# Minibinder mutations against an NAD(P)-binding domain-containing protein

Target, an NAD(P)-binding domain-containing protein: MKKDDIIASVIFVFYVLHDRHHVTVLVRTPEKIQINNENLTIIQGNVLNKDDIVRAMHGIDVVISALNTDGTTTLSESMPLIIEAMENEGIQRIITIGTAGILQSRTTPNSLRYQSSESKRKSTRAAKEHPKVYDMLKQSTLEWTIVCPTYLPDGESLGKYRVDRNFLPEGGVEISVPDTAEFTFNQIKSSDYIKSRVGIAY

Starting binder: NNNEEFKRLLILLIIMQFKVMEIMEATDGDPSKAKKGKIKYFKWLKKNGNLSPEQLELMEQYKEYALSELDQ

Computed backbone of the complex, before any changes:
């Protein structure tokens, strides 16, 4: 029996007293992640189950979502449930991970990069999930930011990179995962890119 | 201190999730290709990530989790 494979679906950050963070993680098989930390809560659940999402939202100030597409429609099916739960709970801030493919094309006005000659990656089912999520977030009431890295080779943080609102920085071809993660973490308290896609690259 | 250690663990978790997401998208969900990519990544991370003992433990637990989602 094939199942919906969601590894670590949503990372929630609850801001508690001064600059401390409490993180709730929604995962399908929590028994495989045995971390004992007073600032970490691991909840068993599925992002395709509305009740599980609602349980994960209690006490949450910010949602960070880095869901796998896993070759299915999980990303586009879960996002409406996440948005609905957030709007119902009055949680405004969401940071998601997209791809450079949903940034504005520099060569074809009114098109996304994945639709233009700028994209060197073959269009896949996974690549088509991100535009659906972008459209859903645009239509929501949420204070959303979509972090859009390009190629992510293995590498150390350089600590320095370019950021562009709605576009990939000109000439950008790669960025490291650690730098992308640091930028994403920093969006928790930043309002600079609310209701924006953000291209990041060296 | 414990707050800085937790921050580093959280960032590592985010890093691994981003990389697994990138691998799954690059392989379009092909289980064999995805498994190979994950194994290669975690080998690289263990060797090159300069991980603390707590970070290494988190990585090993996450790796087991990430690989097991494809074996059923």
């Amino acid at each position: 029996m094939k199942k919906d494979d969601i590894i670590a679906s949503v990372i929630f950050v609850f801001y508690v007293l001064h600059d401390r963070h409490h993180v709730t993680v929604l995962v399908r098989t929590p028994e495989k992640i045995q971390i004992n930390n007073e600032n970490l809560t691991i909840i068993q659940g599925n992002v395709l189950n509305k009740d599980d999402i609602v349980r994960a939202m209690h006490g949450i100030d910010v949602v960070i979502s880095a869901l796998n597409t896993d070759g299915t429609t999980t990303l586009s099916e879960s996002m409406p449930l996440i948005i609905e739960a957030m709007e119902n709970e009055g949680i405004q801030r969401i940071i998601t991970i997209g791809t450079a493919g949903i940034l504005q094309s520099r060569t074809t006005p009114n098109s996304l990069r994945y639709q233009s000659s700028e994209s060197k990656r073959k269009s896949t089912r996974a690549a088509k999930e991100h535009p659906k999520v972008y459209d859903m977030l645009k239509q929501s009431t949420l204070e959303w930011t979509i972090v859009c890295p390009t190629y992510l080779p293995d590498g150390e943080s350089l600590g320095k990179y370019r950021v562009d609102r709605n576009f990939l920085p000109e000439g950008g071809v790669e960025i490291s995962v650690p730098d992308t993660a640091e930028f994403t973490f920093n969006q928790i308290k930043s309002s600079d890119y609310i209701k924006s896609r953000v291209g990041i690259a060296y | 201190n414990n707050n800085e250690e937790f921050k580093r663990l959280l960032i590592l978790l985010i890093i691994m999730q981003f990389k697994v997401m990138e691998i799954m998208e690059a392989t379009d969900g092909d289980p064999s290709k995805a498994k190979k990519g994950k194994i290669k990544y975690f080998k690289w991370l263990k060797k090159n990530g300069n991980l603390s003992p707590e970070q290494l433990e988190l990585m090993e637990q996450y790796k087991e989790y990430a690989l097991s989602e494809l074996d059923q």

All structures and binding outcomes here are predicted by computer rather than measured in a laboratory.

## p.Gln17Asp, p.Met21Asp and p.Tyr62Phe

With the starting binder as the template, how do these mutations fare?

The design ranks far worse and cannot be placed reliably on the target. In the template's first helix, Gln17 hydrogen-bonds to the backbone of target Ala66, and Met21 rests against target Ile97. Binder Tyr62, in the third helix, has no lasting contact. Burying two negative charges may be costly, but no mutation is tested separately.

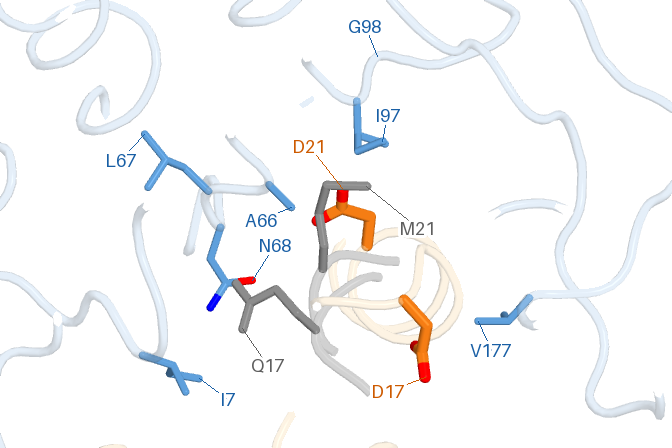
p.Gln17Asp and p.Met21Asp overlaid on the template's pose near target Ala66 and Ile97, with old side chains gray, new ones orange and target residues blue. Throughout, dashed lines are the polar contacts of just the one model drawn; only those that persist from model to model count as bonds in the text.

## p.Phe18Trp, p.Asn48Leu and p.Gln72Gly

What happens when a larger ring accompanies two peripheral mutations?

Computed binding goes down sharply, leaving no dependable pose. Binder Phe18 lies against target Ile97 and Thr180, whereas binder Asn48 and Gln72 only graze the target. Tryptophan may overcrowd that site, though the other mutations could contribute.

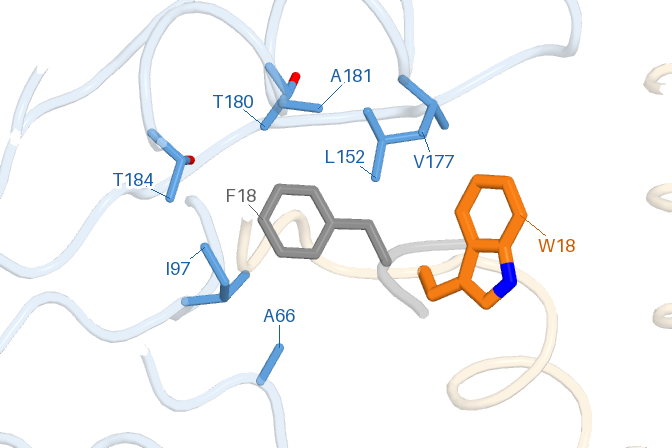
p.Phe18Trp overlaid on the template's pose near target Ile97 and Thr180.

## p.Asp28Phe

How does an aromatic residue fare in the loop after the first helix?

It is predicted to be very harmful. Binder Asp28 touches target Thr124, and with phenylalanine the binder's placement becomes uncertain. A bulky nonpolar ring may suit this polar neighborhood poorly.

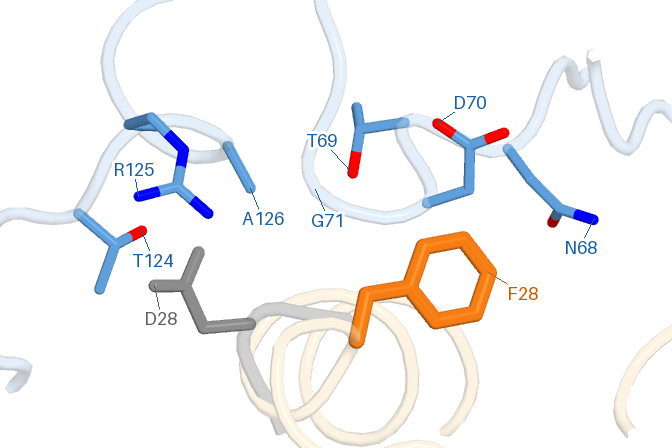
p.Asp28Phe overlaid on the template's pose near target Asp70 and Thr124.

## p.Met21Gly

What follows from removing this side chain?

The result is a large predicted loss, with no clear binding arrangement. Glycine cannot reproduce the packing of binder Met21 against target Ile97, and its flexibility may also weaken the first helix.

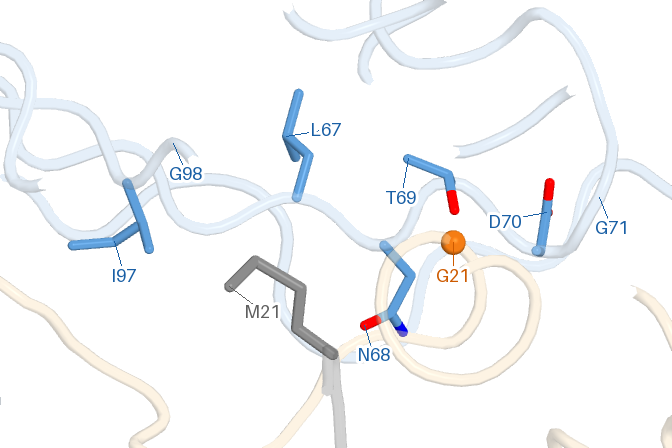
p.Met21Gly overlaid on the template's pose near target Asn68 and Ile97.

## p.Lys19Tyr

How does tyrosine compare with lysine in the first helix?

The design scores far below the template. Binder Lys19 forms a salt bridge with target Asp154, hydrogen-bonds to the backbone of target Leu152 and leans on target Val177. Tyrosine yields no reliable pose, plausibly because a neutral ring cannot replace the charge pairing.

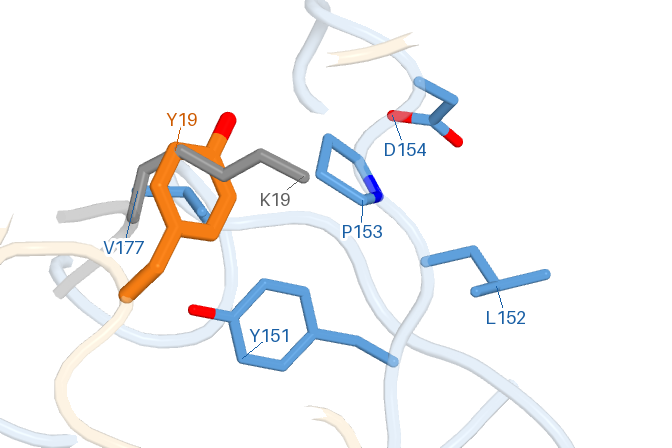
p.Lys19Tyr beside target Leu152, Asp154 and Val177.

## p.Glu64Lys

What does reversing a charge in the third helix do?

It is predicted to be harmless, and the template stays. Neither Glu64 nor Lys64 of the binder holds a steady target contact, so there appears to be little to disturb.

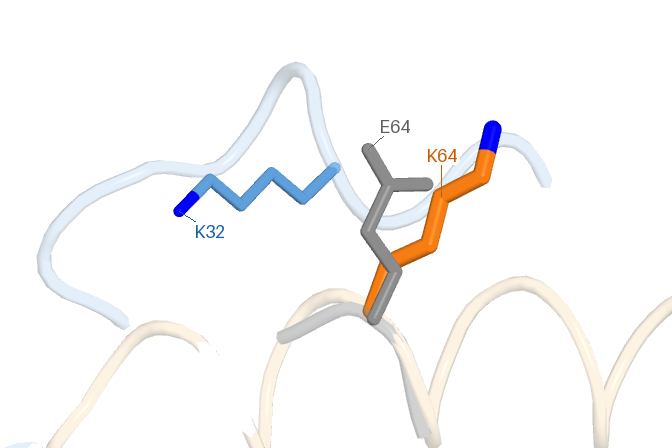
p.Glu64Lys near target Lys32.

## p.Glu64Phe

And phenylalanine at the same position?

It ranks about level with the template and is not kept. The ring reaches target Lys32, showing that an added contact need not improve computed binding.

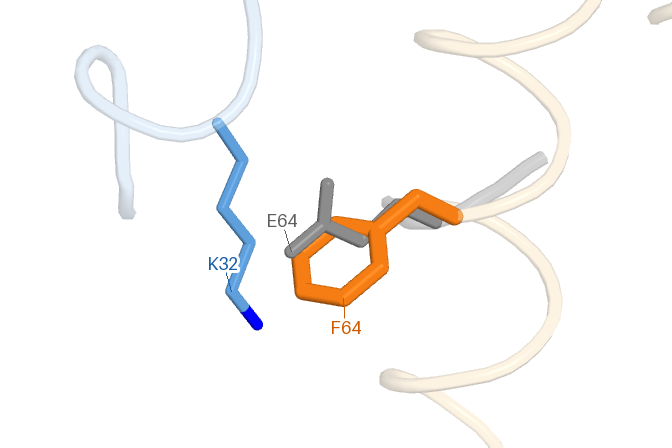
p.Glu64Phe near target Lys32.

## p.Leu10Arg, p.Phe18Ser and p.Gln61Tyr

Where does this combination rank?

It ranks worse and lacks a trustworthy pose. In the template, Leu10 covers target Val23 and Phe185, Phe18 meets target Ile97, and Gln61 hydrogen-bonds to the backbone of target Gln34. Placing charged or small polar groups against nonpolar surfaces is a likely cost, although the three effects cannot be separated.

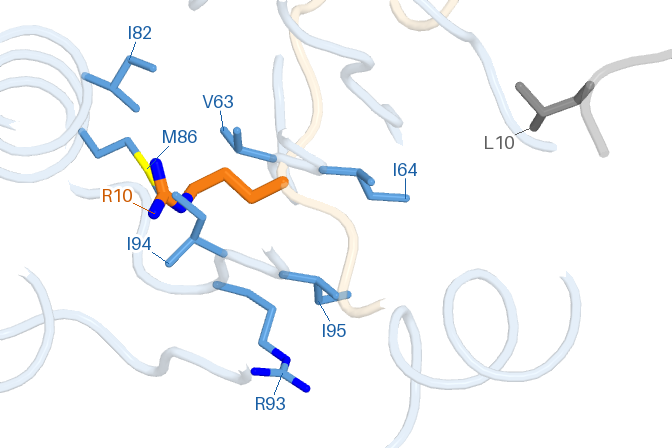
p.Leu10Arg overlaid on the template's pose, with target Ile64, Arg93 and Ile95.

## p.Lys38Arg

What comes of exchanging one positive residue for another in the second helix?

Computed binding goes up greatly, and this design becomes the template. Neither side chain contacts the target steadily, but the pose shifts. Binder Ile11, Ile14 and Phe18 gain contacts with target Glu182, Ile64 and Asn68, respectively, while binder Phe6, Phe18 and Lys19 lose those with target Asn37, Thr180 and Val177. These exchanges do not explain the size of the gain.

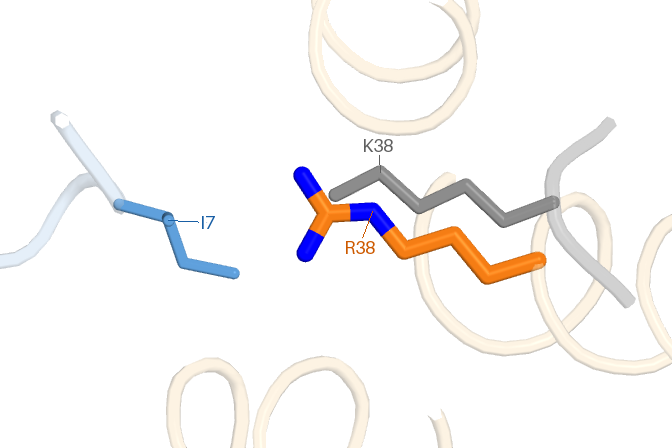
p.Lys38Arg shown with target Ile7.

## p.Phe18Ile

How does a branched side chain compare with the ring?

It scores far above the template and is carried forward. Binder Phe18 touches target Asn68, Ile97 and Leu152, while Ile18 nestles among target Ile97, Val177, Thr180 and Ala181. This largely nonpolar pocket seems to prefer a medium-sized hydrophobic group, consistent with the losses in the designs carrying tryptophan or serine here.

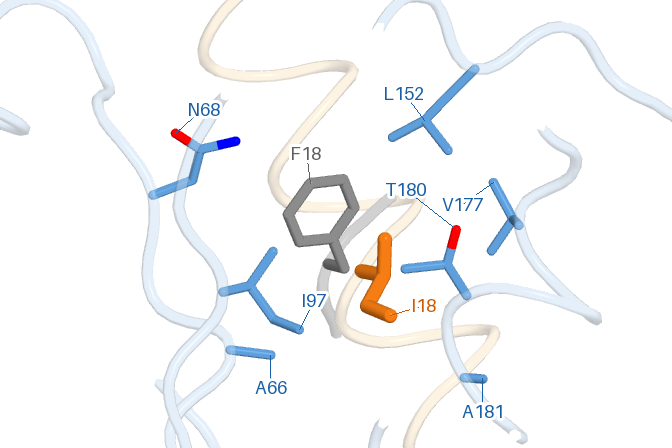
p.Phe18Ile among target Ile97, Val177, Thr180 and Ala181.

## p.Glu22Ala

What does shortening this first-helix glutamate do?

Computed binding hardly moves, so the template is unchanged. Both side chains only brush target Asn68 and Leu152. Elsewhere, binder Lys19 gains a hydrogen bond to the backbone of target Leu152, without evident benefit.

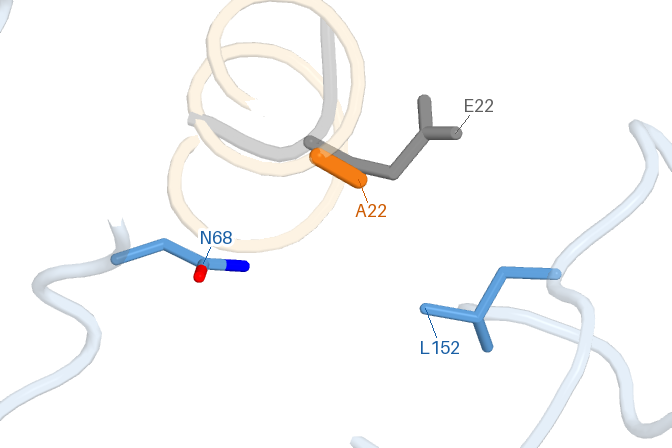
p.Glu22Ala near target Asn68 and Leu152.

## p.Ile11Leu, p.Glu25Ser and p.Tyr65Leu

How do these mutations in the first and third helices add up?

Together they are predicted to be harmless, but are not adopted. Binder position 11 stays against target Phe185. Binder Ser25 trades glutamate's salt bridge with target Arg121 for hydrogen bonds with target Thr69. Binder Leu65 preserves tyrosine's packing against target Val27, Thr29 and Ile33, but loses target Lys32 and a hydrogen bond to the backbone of target Arg28. Gains and losses may cancel.

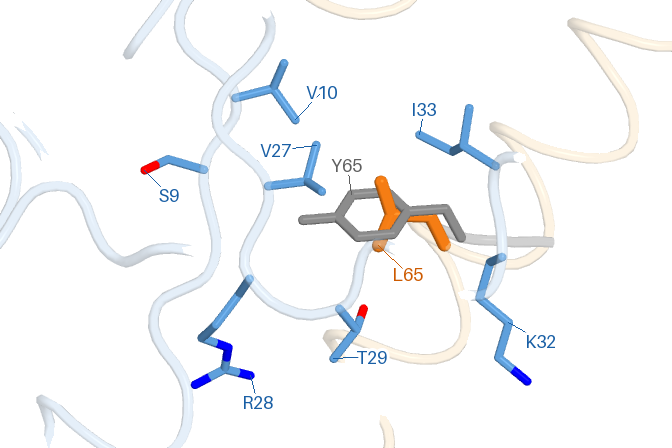
p.Tyr65Leu beside target Val27, Thr29 and Ile33.

## p.Leu10Val, p.Ile15Gln and p.Glu22Ala

What is the joint effect of these first-helix mutations?

They bring a predicted gain, and all three enter the template. Binder Val10 retains leucine's contacts with target Val23 and Phe185 and adds target Phe14. Binder Gln15 still meets target Val177 and Pro178 but leaves target Ala181, which binder Ile11 now reaches. Binder Ile14 also gains target Thr184.

Since p.Glu22Ala alone is neutral, the gain probably involves position 10, position 15 or both, perhaps through a closer seating of the helix.

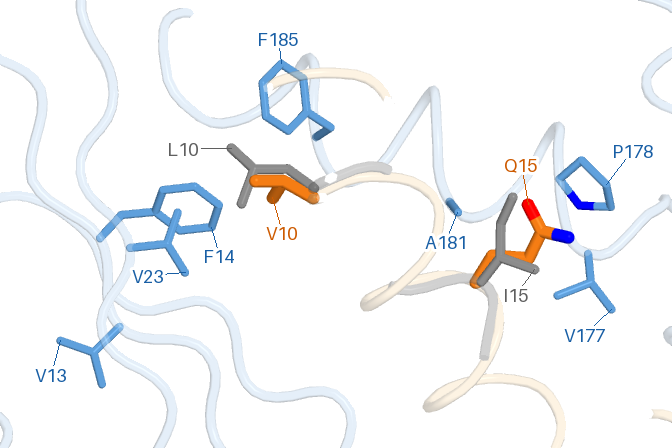
p.Leu10Val and p.Ile15Gln near target Phe14, Val23, Pro178 and Phe185.

## p.Val10Ile, p.Tyr62Phe and p.Glu64Gln

How does this set of conservative mutations perform?

It scores about even with the template, which stays. Binder Ile10 keeps valine's nonpolar partners, and position 62 remains marginal. Salt bridges from template Glu64 to target Lys32 and from template Glu25 to target Arg121 disappear, suggesting that neither is essential.

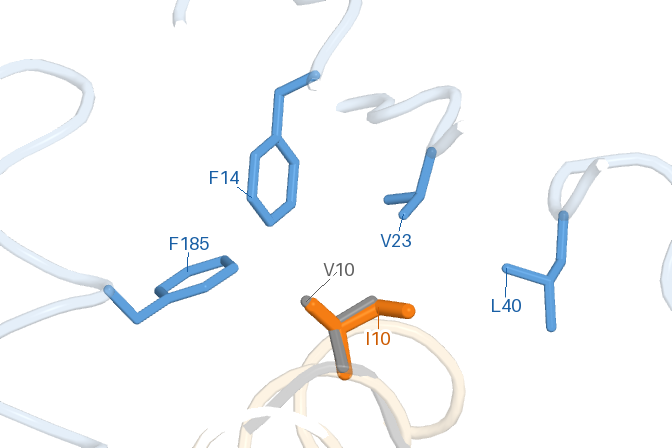
p.Val10Ile among target Phe14, Val23 and Phe185.

## p.Glu25Gln

What happens when this acid becomes an amide?

The ranking is essentially unchanged, and glutamate is retained. Binder Gln25 keeps the hydrogen bond to target Asn68 and loses the salt bridge with target Arg121. A new hydrogen bond between its backbone and that of target Thr69 may compensate.

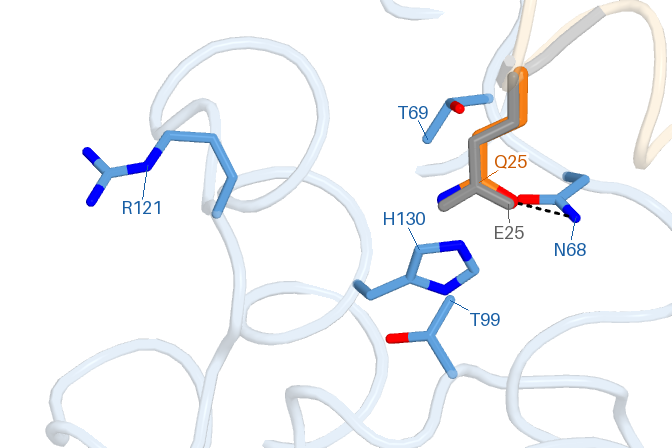
p.Glu25Gln near target Asn68, Thr69 and Arg121.

## p.Ser68Trp

What does a large ring do late in the third helix?

There is no clear predicted gain or loss, and the template stands. Binder Ser68 skims target Lys32, whereas Trp68 lies against target Thr29 and Lys32. Binder Glu64 loses its packing against that lysine, so one contact may simply replace another.

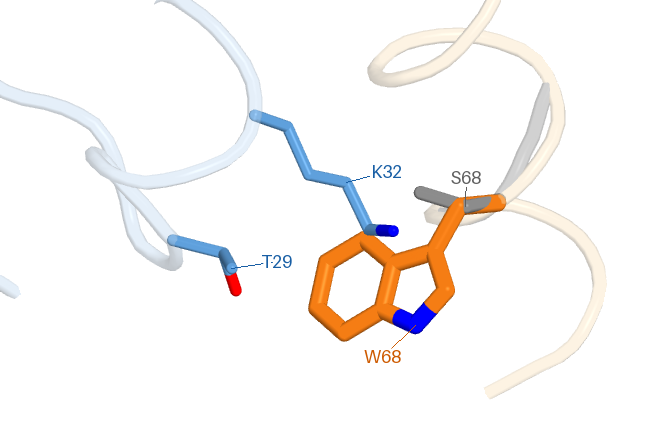
p.Ser68Trp beside target Thr29 and Lys32.

## The resulting design

The best design ranks far better than the start and has a confidently predicted interface. It carries p.Leu10Val, p.Ile15Gln, p.Phe18Ile, p.Glu22Ala and p.Lys38Arg.

Final binder: NNNEEFKRLVILLIQMQIKVMAIMEATDGDPSKAKKGRIKYFKWLKKNGNLSPEQLELMEQYKEYALSELDQ

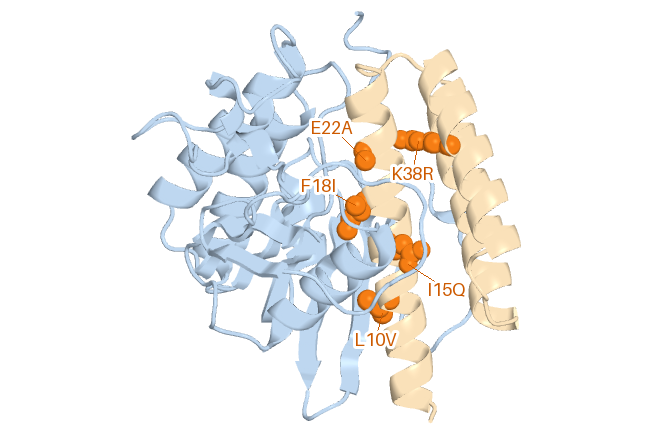
The whole final complex, with the target pale blue, the binder pale orange and the mutated side chains as orange spheres.

## What this target wants from a binder

The predictions favor a first helix with a closely fitting nonpolar face. Binder position 18 does best with isoleucine, seated between target Ile97 and Val177, and position 10 suits valine or isoleucine against target Phe14, Val23 and Phe185. Binder Phe6, Ile11 and Ile14 extend this face, though positions 6 and 14 are never varied.

Around that core, the predictions favor keeping binder Lys19 opposite target Asp154, along with Met21, Asp28 and, less certainly, Gln17. Arginine is preferred at binder position 38 despite having no steady target contact. In the third helix, binder Gln61, Tyr65 and Glu69 engage the target stretch from Val27 to Ile35. Binder positions 22, 25, 64 and 68 tolerate the substitutions tried.

The changes to avoid in the binder are glycine at 21, tyrosine at 19 and phenylalanine at 28, each a large predicted loss alone. Arginine at 10, aspartate at 17 or 21, and tryptophan or serine at 18 also look unfavorable, though that evidence comes only from combined mutations.